Edits to a nanobody designed against a DUF1499 domain-containing protein

The target is a DUF1499 domain-containing protein from Mycoplasmatota.

Target sequence: MPIYRTQDSHKDPKLQTKWYQNDYKESVAAVMTILKNFGFTLKHQDDNFGEFIFERKGDTLDVRVISLQRKQTAIDFNFNVSNFFDFGRGKQVISELYQRLDKMLTQRKFV

Starting nanobody, numbered sequentially along the chain: DVQLQASGGGSVQAGGSLRLSCVASQNTSIFTDMGWYRQVPGSQRERVALIYSVLTGYAGSVEGRFTISRDNAKNSIYLQMNNLKPEDSAVYYCRAYRGRAYWGQGTQVTVSS

Backbone model:
């Protein structure tokens, strides 16, 4: 079963963590809107830890939304694809989710 | 399976220091983040300090007094707690995240006036 994880140091740019100049609540609202539009159903939400579980057609998408300080919020995905013959489609989904987030939020780069 | 072992709690007088340690059974680089949380009876666990990649974040109540650090060679994170106050008394838990949360056992910190 393919698992696609994003990580800040990921070698594939499509799977690198995205950081935003938005606060936690605004970032979560964007996540909720985008994932609903992609056919995901929210199954678990824990705002104390910034953790969310979504499901779609047997697939599981874990979302981590973490604010280290004001206007510094990371969004990471862990996508479990139920179809063994996914052939990178899970990576394309994550890429599209980030493209939509980039339109609703303000991307932050830091050094 | 991921296991986290926290230690270093104890009793100290206000103004004192403690250092907490958390050893992971896996290389700490596999986690999206690792951190320290604390809980007093009747409340939910609250974030104290977090390492996310090379960045750190602190609760406002501990900033400037607590320092989180990581030693990947020892698969460990640490919490140096200086200038402790009675309101810092709690059970402290280490936590790691990789698609789901993994929790260590709590270690009690008690700060007496």
């Amino acid at each position: 079963m393919p698992i696609y994880r994003t990580q800040d140091s990921h070698k594939d740019p499509k799977l690198q963590t995205k950081w935003y100049q938005n606060d936690y609540k605004e970032s979560v609202a964007a996540v909720m809107t985008i994932l609903k539009n992609f056919g995901f159903t929210l199954k678990h939400q824990d705002d104390n830890f910034g953790e969310f579980i979504f499901e779609r057609k047997g697939d599981t998408l874990d979302v981590r939304v973490i604010s280290l300080q004001r206007k510094q919020t990371a969004i990471d995905f862990n996508f479990n694809v139920s179809n063994f013959f996914d052939f990178g489609r899970g990576k394309q989904v994550i890429s599209e989710l980030y493209q939509r987030l980039d339109k609703m939020l303000t991307q932050r780069k830091f050094v | 399976d991921v296991q986290l072992q926290a230690s270093g709690g104890g009793s100290v007088q206000a103004g004192g220091s403690l250092r907490l340690s958390c050893v992971a059974s896996q290389n700490t680089s596999i986690f999206t983040d690792m951190g320290w949380y604390r809980q007093v009876p009747g409340s939910q666990r609250e974030r104290v300090a977090l390492i996310y990649s090379v960045l750190t974040g602190y609760a406002g109540s501990v900033e400037g007094r607590f320092t989180i650090s990581r030693d990947n060679a020892k698969n460990s994170i640490y919490l140096q707690m200086n200038n402790l106050k009675p309101e810092d008394s709690a059970v402290y838990y280490c936590r790691a995240y990789r698609g789901r949360a993994y929790w260590g056992q709590g270690t009690q910190v008690t700060v007496s006036s």

All structures and binding outcomes described here are computed predictions, not measurements.

Round 1 applies D33N/Y52V to CDR1 and CDR2 of the starting nanobody, which serves as the reference until a variant improves on it. The variant greatly underperforms in silico. In the reference, binder D33 forms a salt bridge with target R64, while binder Y52 lies against target W19, I66, L68 and A74 and hydrogen-bonds to target D76. The variant has no reliable binding position. Asparagine removes the charge and valine is probably too short for that largely hydrophobic patch, but their effects cannot be separated.

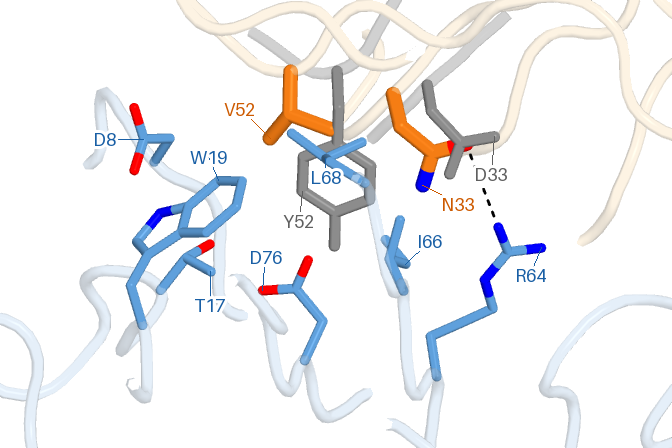
D33N/Y52V near target W19, R64, I66 and D76, with old side chains gray, new ones orange and target residues blue. In every panel, a dashed line is a polar contact in that particular model; some don't hold up in repeat predictions, and the text doesn't count them.

Round 2 makes R95E/Y97L in CDR3, and the result underperforms the reference by a wide margin. Binder R95 originally rests on target F49 and pairs with target E51, though close to the like-charged target R64. Binder Y97 covers target E51 and R64. The edited nanobody cannot be placed with confidence, perhaps because glutamate repels E51 while leucine offers less surface than the ring.

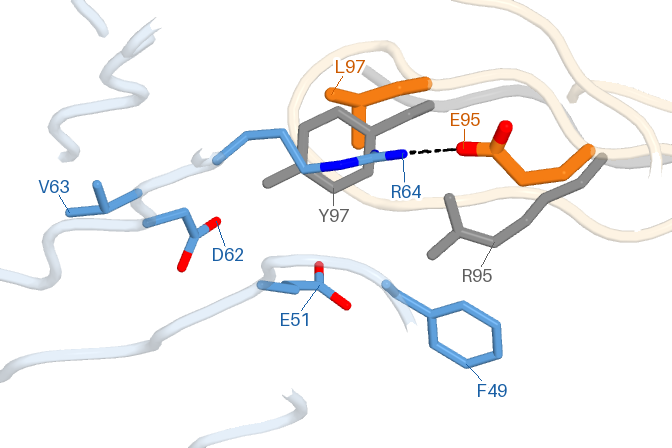
R95E/Y97L beside target F49, E51 and R64.

In round 3, D33L/Y52R underperforms in silico. Binder L33 gives up the salt bridge to target R64 for contact with target I66. Binder R52 bridges to target D8 and D76, hydrogen-bonds to T17 and still touches W19, but leaves the rest of the hydrophobic patch. Binder S29, T32 and S53 also lose interactions. The new charge pairs apparently do not make up for these losses.

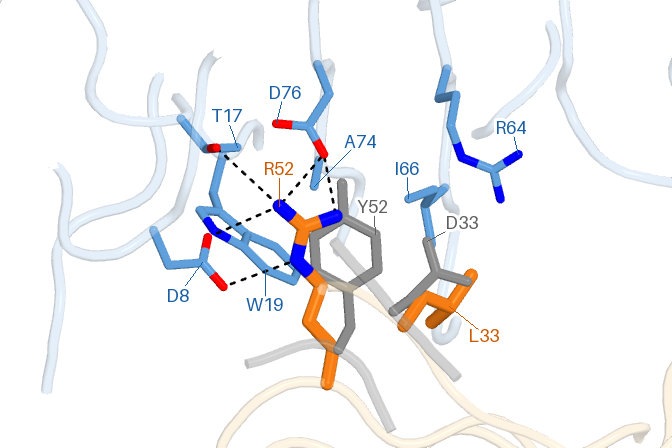
D33L/Y52R among target D8, W19, R64, I66 and D76.

Round 4 introduces L50H/L55Q in CDR2, which strongly underperforms the reference. Binder H50 presses against target I66 and L68, which leucine only grazes. Binder Q55 keeps the leucine's contacts with target W19, L68 and F110 and adds a hydrogen bond to target Q72, while binder S29 and T32 lose their contacts. These changes alone do not explain so large a drop. Partly burying polar groups against hydrophobic residues may be costly.

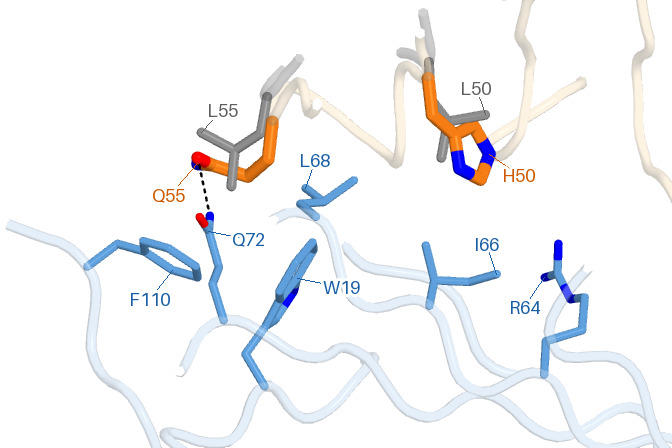
L50H/L55Q with target W19, I66, L68, Q72 and F110.

The edits in round 5 are D33L/R98S, and the variant underperforms heavily in silico. Binder L33 again exchanges the salt bridge with target R64 for contact with I66. In CDR3, serine removes the like-charge approach of binder R98 to target R5, but also their packing. Binder Y52 gains contact with target D8 and T17 and loses A74. The missing polar partner for R64 is a plausible cause, though not an isolated one.

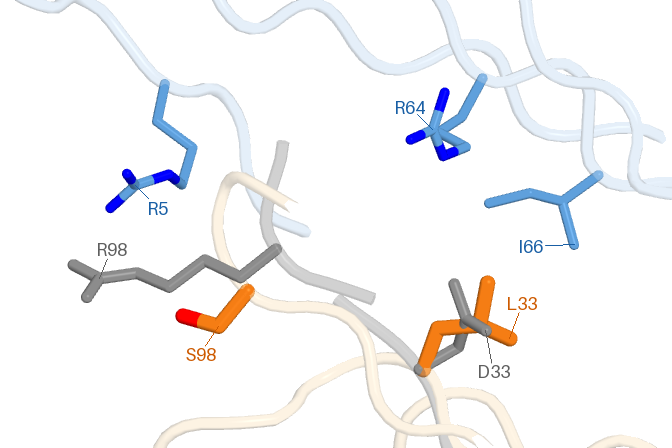
D33L/R98S near target R5, R64 and I66.

Round 6 tests D33T/S53G, which performs about level with the reference and is not carried forward. Binder T33 replaces the salt bridge to target R64 with a hydrogen bond. Glycine at CDR2 position 53 loses the serine's hydrogen bond and packing with target D8, while binder Y52 picks up target D8 and T17. A neutral hydrogen-bonding partner may therefore suffice for R64.

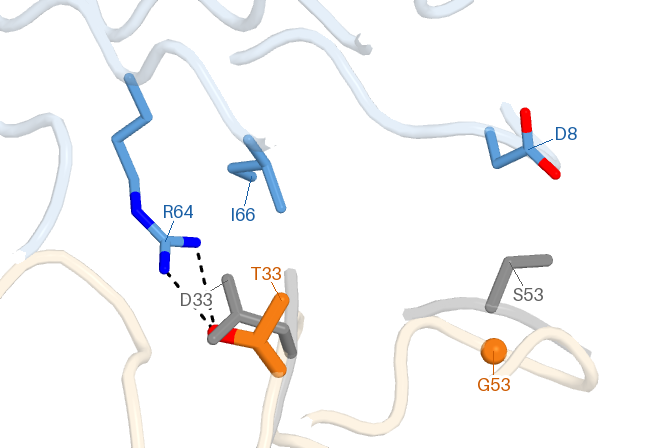
D33T/S53G alongside target D8, R64 and I66.

With R95I/G99D in CDR3, round 7 roughly matches the reference in silico, and neither edit is kept. Binder I95 stays on target F49, shedding both the salt bridge to E51 and the like-charge approach to R64. Binder position 99, previously just brushing target D62 and N78, gains a backbone hydrogen bond to N78. The arginine's charge seems dispensable, possibly because its attraction and repulsion offset each other.

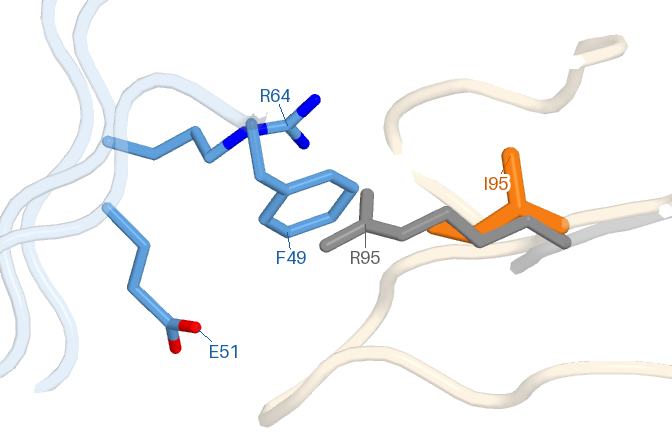
R95I beside target F49, E51 and R64.

Round 8 changes CDR1 with S29A/T32H and performs on a par with the reference, which stays in place. Binder position 29 loses its backbone hydrogen bond to target Q7. Binder position 32 leaves target D76 and instead lies against Q7 and hydrogen-bonds to it. This looks like an even exchange between ways of holding the same target loop.

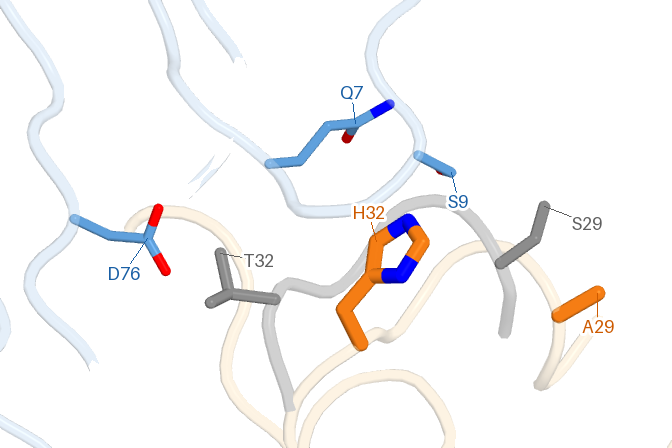
S29A/T32H near target Q7, S9 and D76.

In round 9, the CDR2 pair Y52E/G57I underperforms severely in silico. No dependable binding arrangement emerges, so new contacts cannot be assigned. Glutamate would replace the ring on the hydrophobic patch with a negative charge near target D8 and D76, a likely mismatch. Isoleucine also adds bulk where binder G57 only skims target L68.

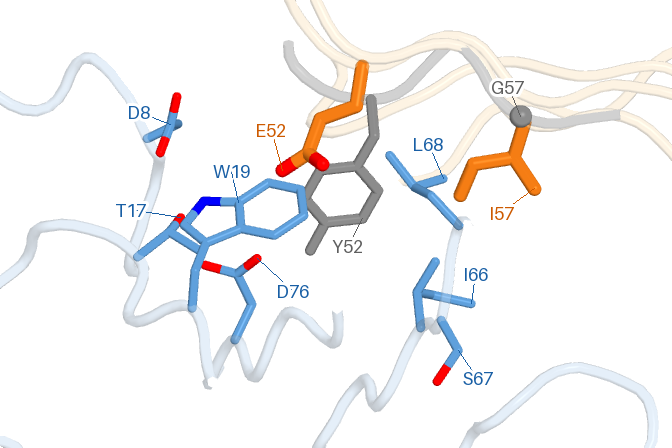
Y52E/G57I overlaid on the reference pose, with target D8, W19, I66, L68 and D76.

Round 10 combines Y52D/L55F, and this variant greatly underperforms the reference. Its placement on the target is uncertain. Aspartate is short and acidic, so it probably neither covers target W19 and I66 nor suits nearby D76. Phenylalanine enlarges the binder side chain facing target W19, L68 and F110, but its own effect is unknown.

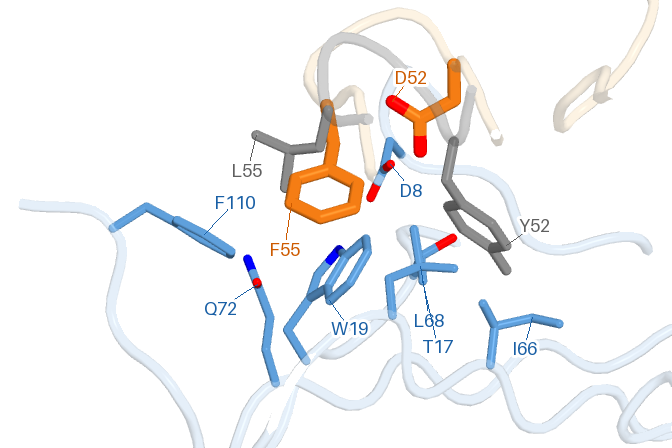
Y52D/L55F among target D8, W19, I66, L68 and F110.

Round 11 brings S53G/A101V, with about the same in silico performance as the reference, and is set aside. Binder G53 retains only a glancing contact with target D8, and CDR3 position 101 remains at the fringe of target E51 with either side chain. Together with round 6, this suggests that the hydrogen bond from binder S53 contributes little.

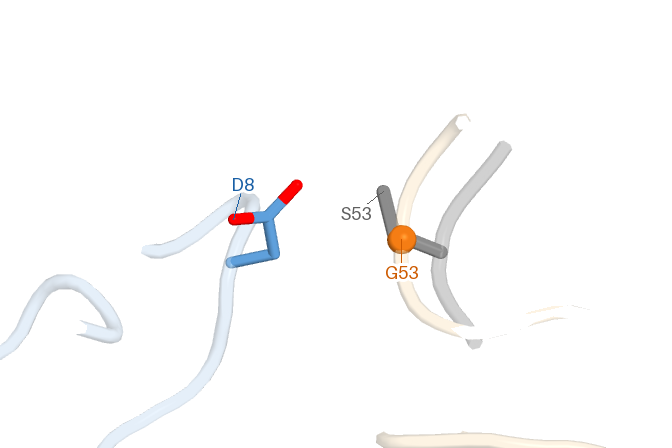
S53G next to target D8.

In round 12, L50M/L55K outperforms the reference in silico. Binder M50 settles against target L68, which L50 hardly reaches. Binder K55 gives up contact with L68 but remains against target W19 and F110 and adds a salt bridge to target D8. Lysine plausibly fits because its hydrocarbon stem can lie along aromatic rings while its charged tip reaches the acid, although methionine may share the credit. Both edits are carried forward in the new reference.

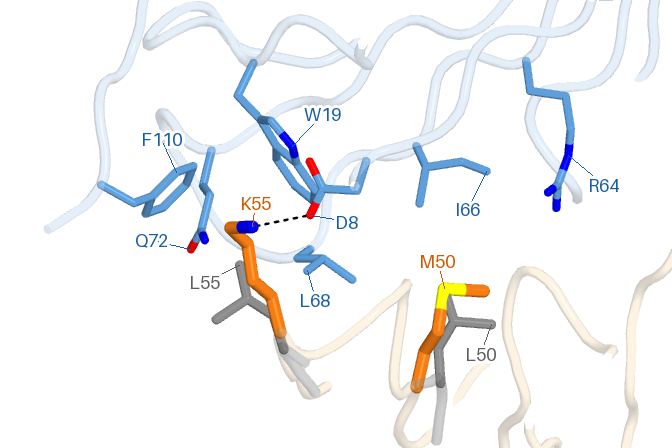
L50M/L55K with target D8, W19, L68 and F110.

Round 13 adds Y52D/T56I in CDR2 and underperforms the new reference by a large margin. As with the earlier acidic replacements of binder Y52, no trustworthy pose is obtained. Binder T56 has only marginal contact with target L68, so the likelier cause is the loss of hydrophobic packing at position 52, together with a negative charge near target D76.

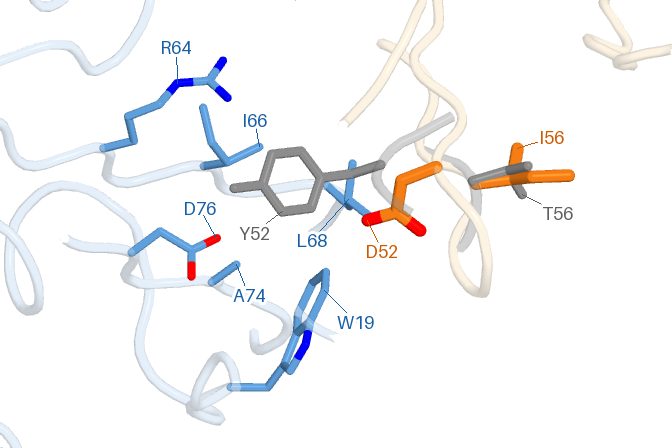
Y52D/T56I overlaid on the reference pose, with target W19, I66, L68, A74 and D76.

For round 14 the edits are K55I/Y58V, both in CDR2, and the design strongly underperforms in silico. Binder I55 contacts target W19, L68 and F110 but cannot form the salt bridge to D8. Binder V58 loses the tyrosine's faint contact with target L68. The lost charge pair probably contributes, though the contacts do not fully account for the size of the decline.

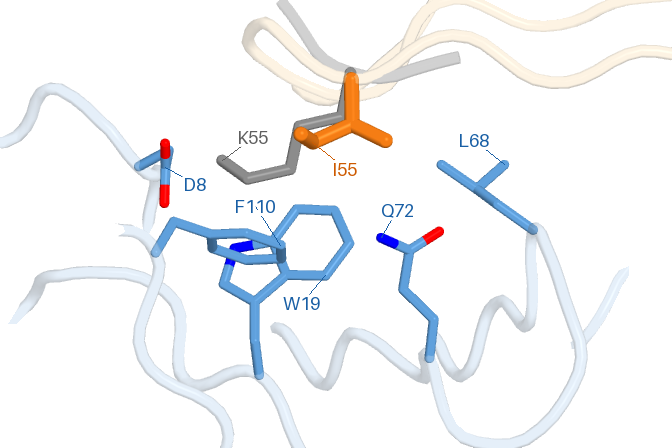
K55I near target D8, W19, L68 and F110.

Round 15, D33E/K55L, underperforms the reference. Binder E33 preserves the salt bridge with target R64. The restored binder L55 returns to target W19, L68 and F110 and forfeits the pairing with D8. Since binder M50 is still present, the result is consistent with a benefit from lysine, but a cost from the longer acid at position 33 cannot be excluded.

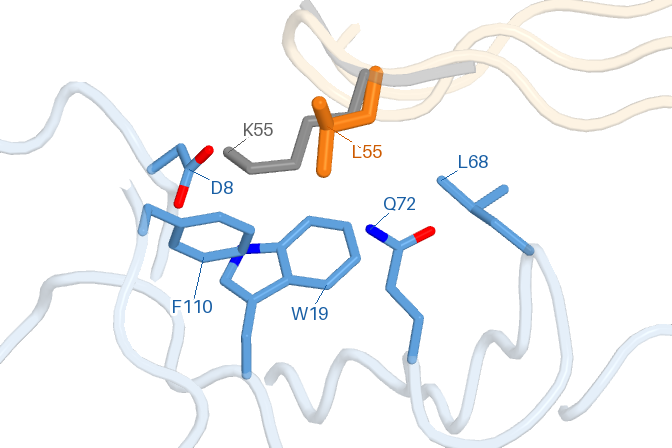
K55L beside target D8, W19, L68 and F110.

In round 16, the variant carrying Y52W/K55L underperforms in silico. Binder W52 touches target W19, I66 and A74 and both contacts and hydrogen-bonds to D8, but lacks the tyrosine's links to L68 and D76. Binder S53 disengages from target D8, and L55 again removes the salt bridge there. Because K55L also accompanies the previous decline, tryptophan itself cannot be judged.

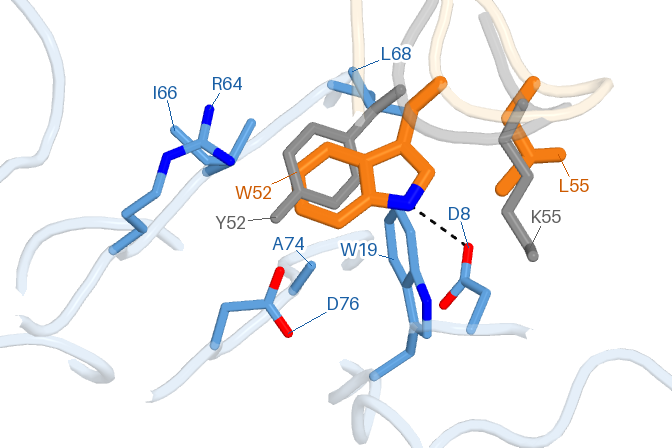
Y52W/K55L among target D8, W19, I66, L68, A74 and D76.

Round 17 pairs K55I/R95Y, which underperforms the reference. Binder I55 lies on target W19, L68 and F110, and binder Y95 stays on target F49, but the respective salt bridges to target D8 and E51 disappear. Round 7 tolerates losing the E51 pairing, which points tentatively to position 55. The milder drop than in round 14 suggests that the accompanying edits matter too.

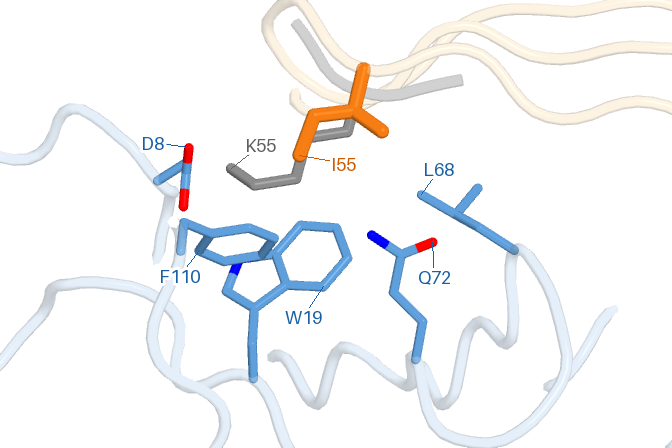
K55I with target D8, W19, L68, Q72 and F110.

Round 18 makes Y52M/R95Q, and the variant outperforms the reference in silico. Binder M52 keeps contact with target W19, I66 and A74, without the L68 contact or the hydrogen bond to D76. Binder Q95 remains on target F49, dropping both the E51 salt bridge and the like charge near R64. Binder D33 now also touches target I66, and binder Y97 reaches F49. A flexible hydrophobic chain at 52 and a neutral one at 95 may let the loops seat better, though neither edit is tested alone. Both are kept.

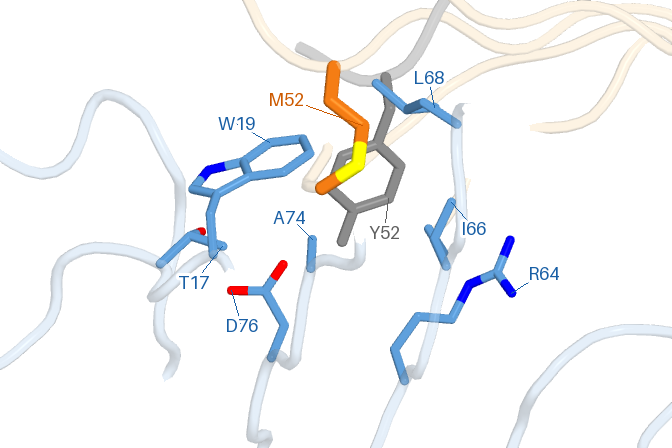
Y52M near target W19, I66, L68, A74 and D76.

The best design overall is that of round 18, which carries L50M/Y52M/L55K/R95Q and greatly outperforms the starting nanobody in silico, with a confidently predicted interface.

Final sequence: DVQLQASGGGSVQAGGSLRLSCVASQNTSIFTDMGWYRQVPGSQRERVAMIMSVKTGYAGSVEGRFTISRDNAKNSIYLQMNNLKPEDSAVYYCQAYRGRAYWGQGTQVTVSS

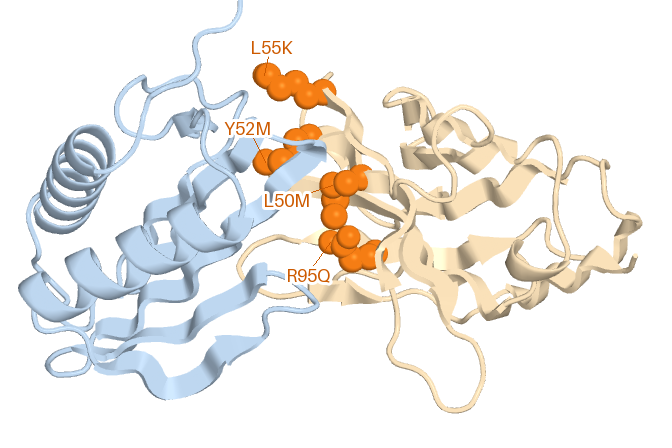
The whole final complex, with the target pale blue, the binder pale orange and side chains that differ from the start as orange spheres.

The predictions favor a binder whose CDR2 covers the hydrophobic surface formed by target W19, I66, L68, A74 and F110. Binder position 52 suits a sizeable, largely nonpolar side chain such as methionine or tyrosine. Methionine at 50 is favored together with lysine at 55, which combines contact with the target's aromatic rings and a salt bridge to target D8. Binder position 33 appears to need a partner for target R64, either aspartate or a hydrogen-bonding threonine. Binder Y37, Q95, Y97, A101 and W103 gather around target F49, where contact from position 95 seems to matter more than positive charge. Binder positions 29, 32, 53, 99 and 101 tolerate the replacements tried.

The predictions disfavor designs with an acid, valine or arginine at 52, leucine or asparagine at 33, the pairs L50H/L55Q or R95E/Y97L, or an aliphatic residue in place of K55. Every round changes two residues, so these preferences for individual positions remain inferences about predicted binding.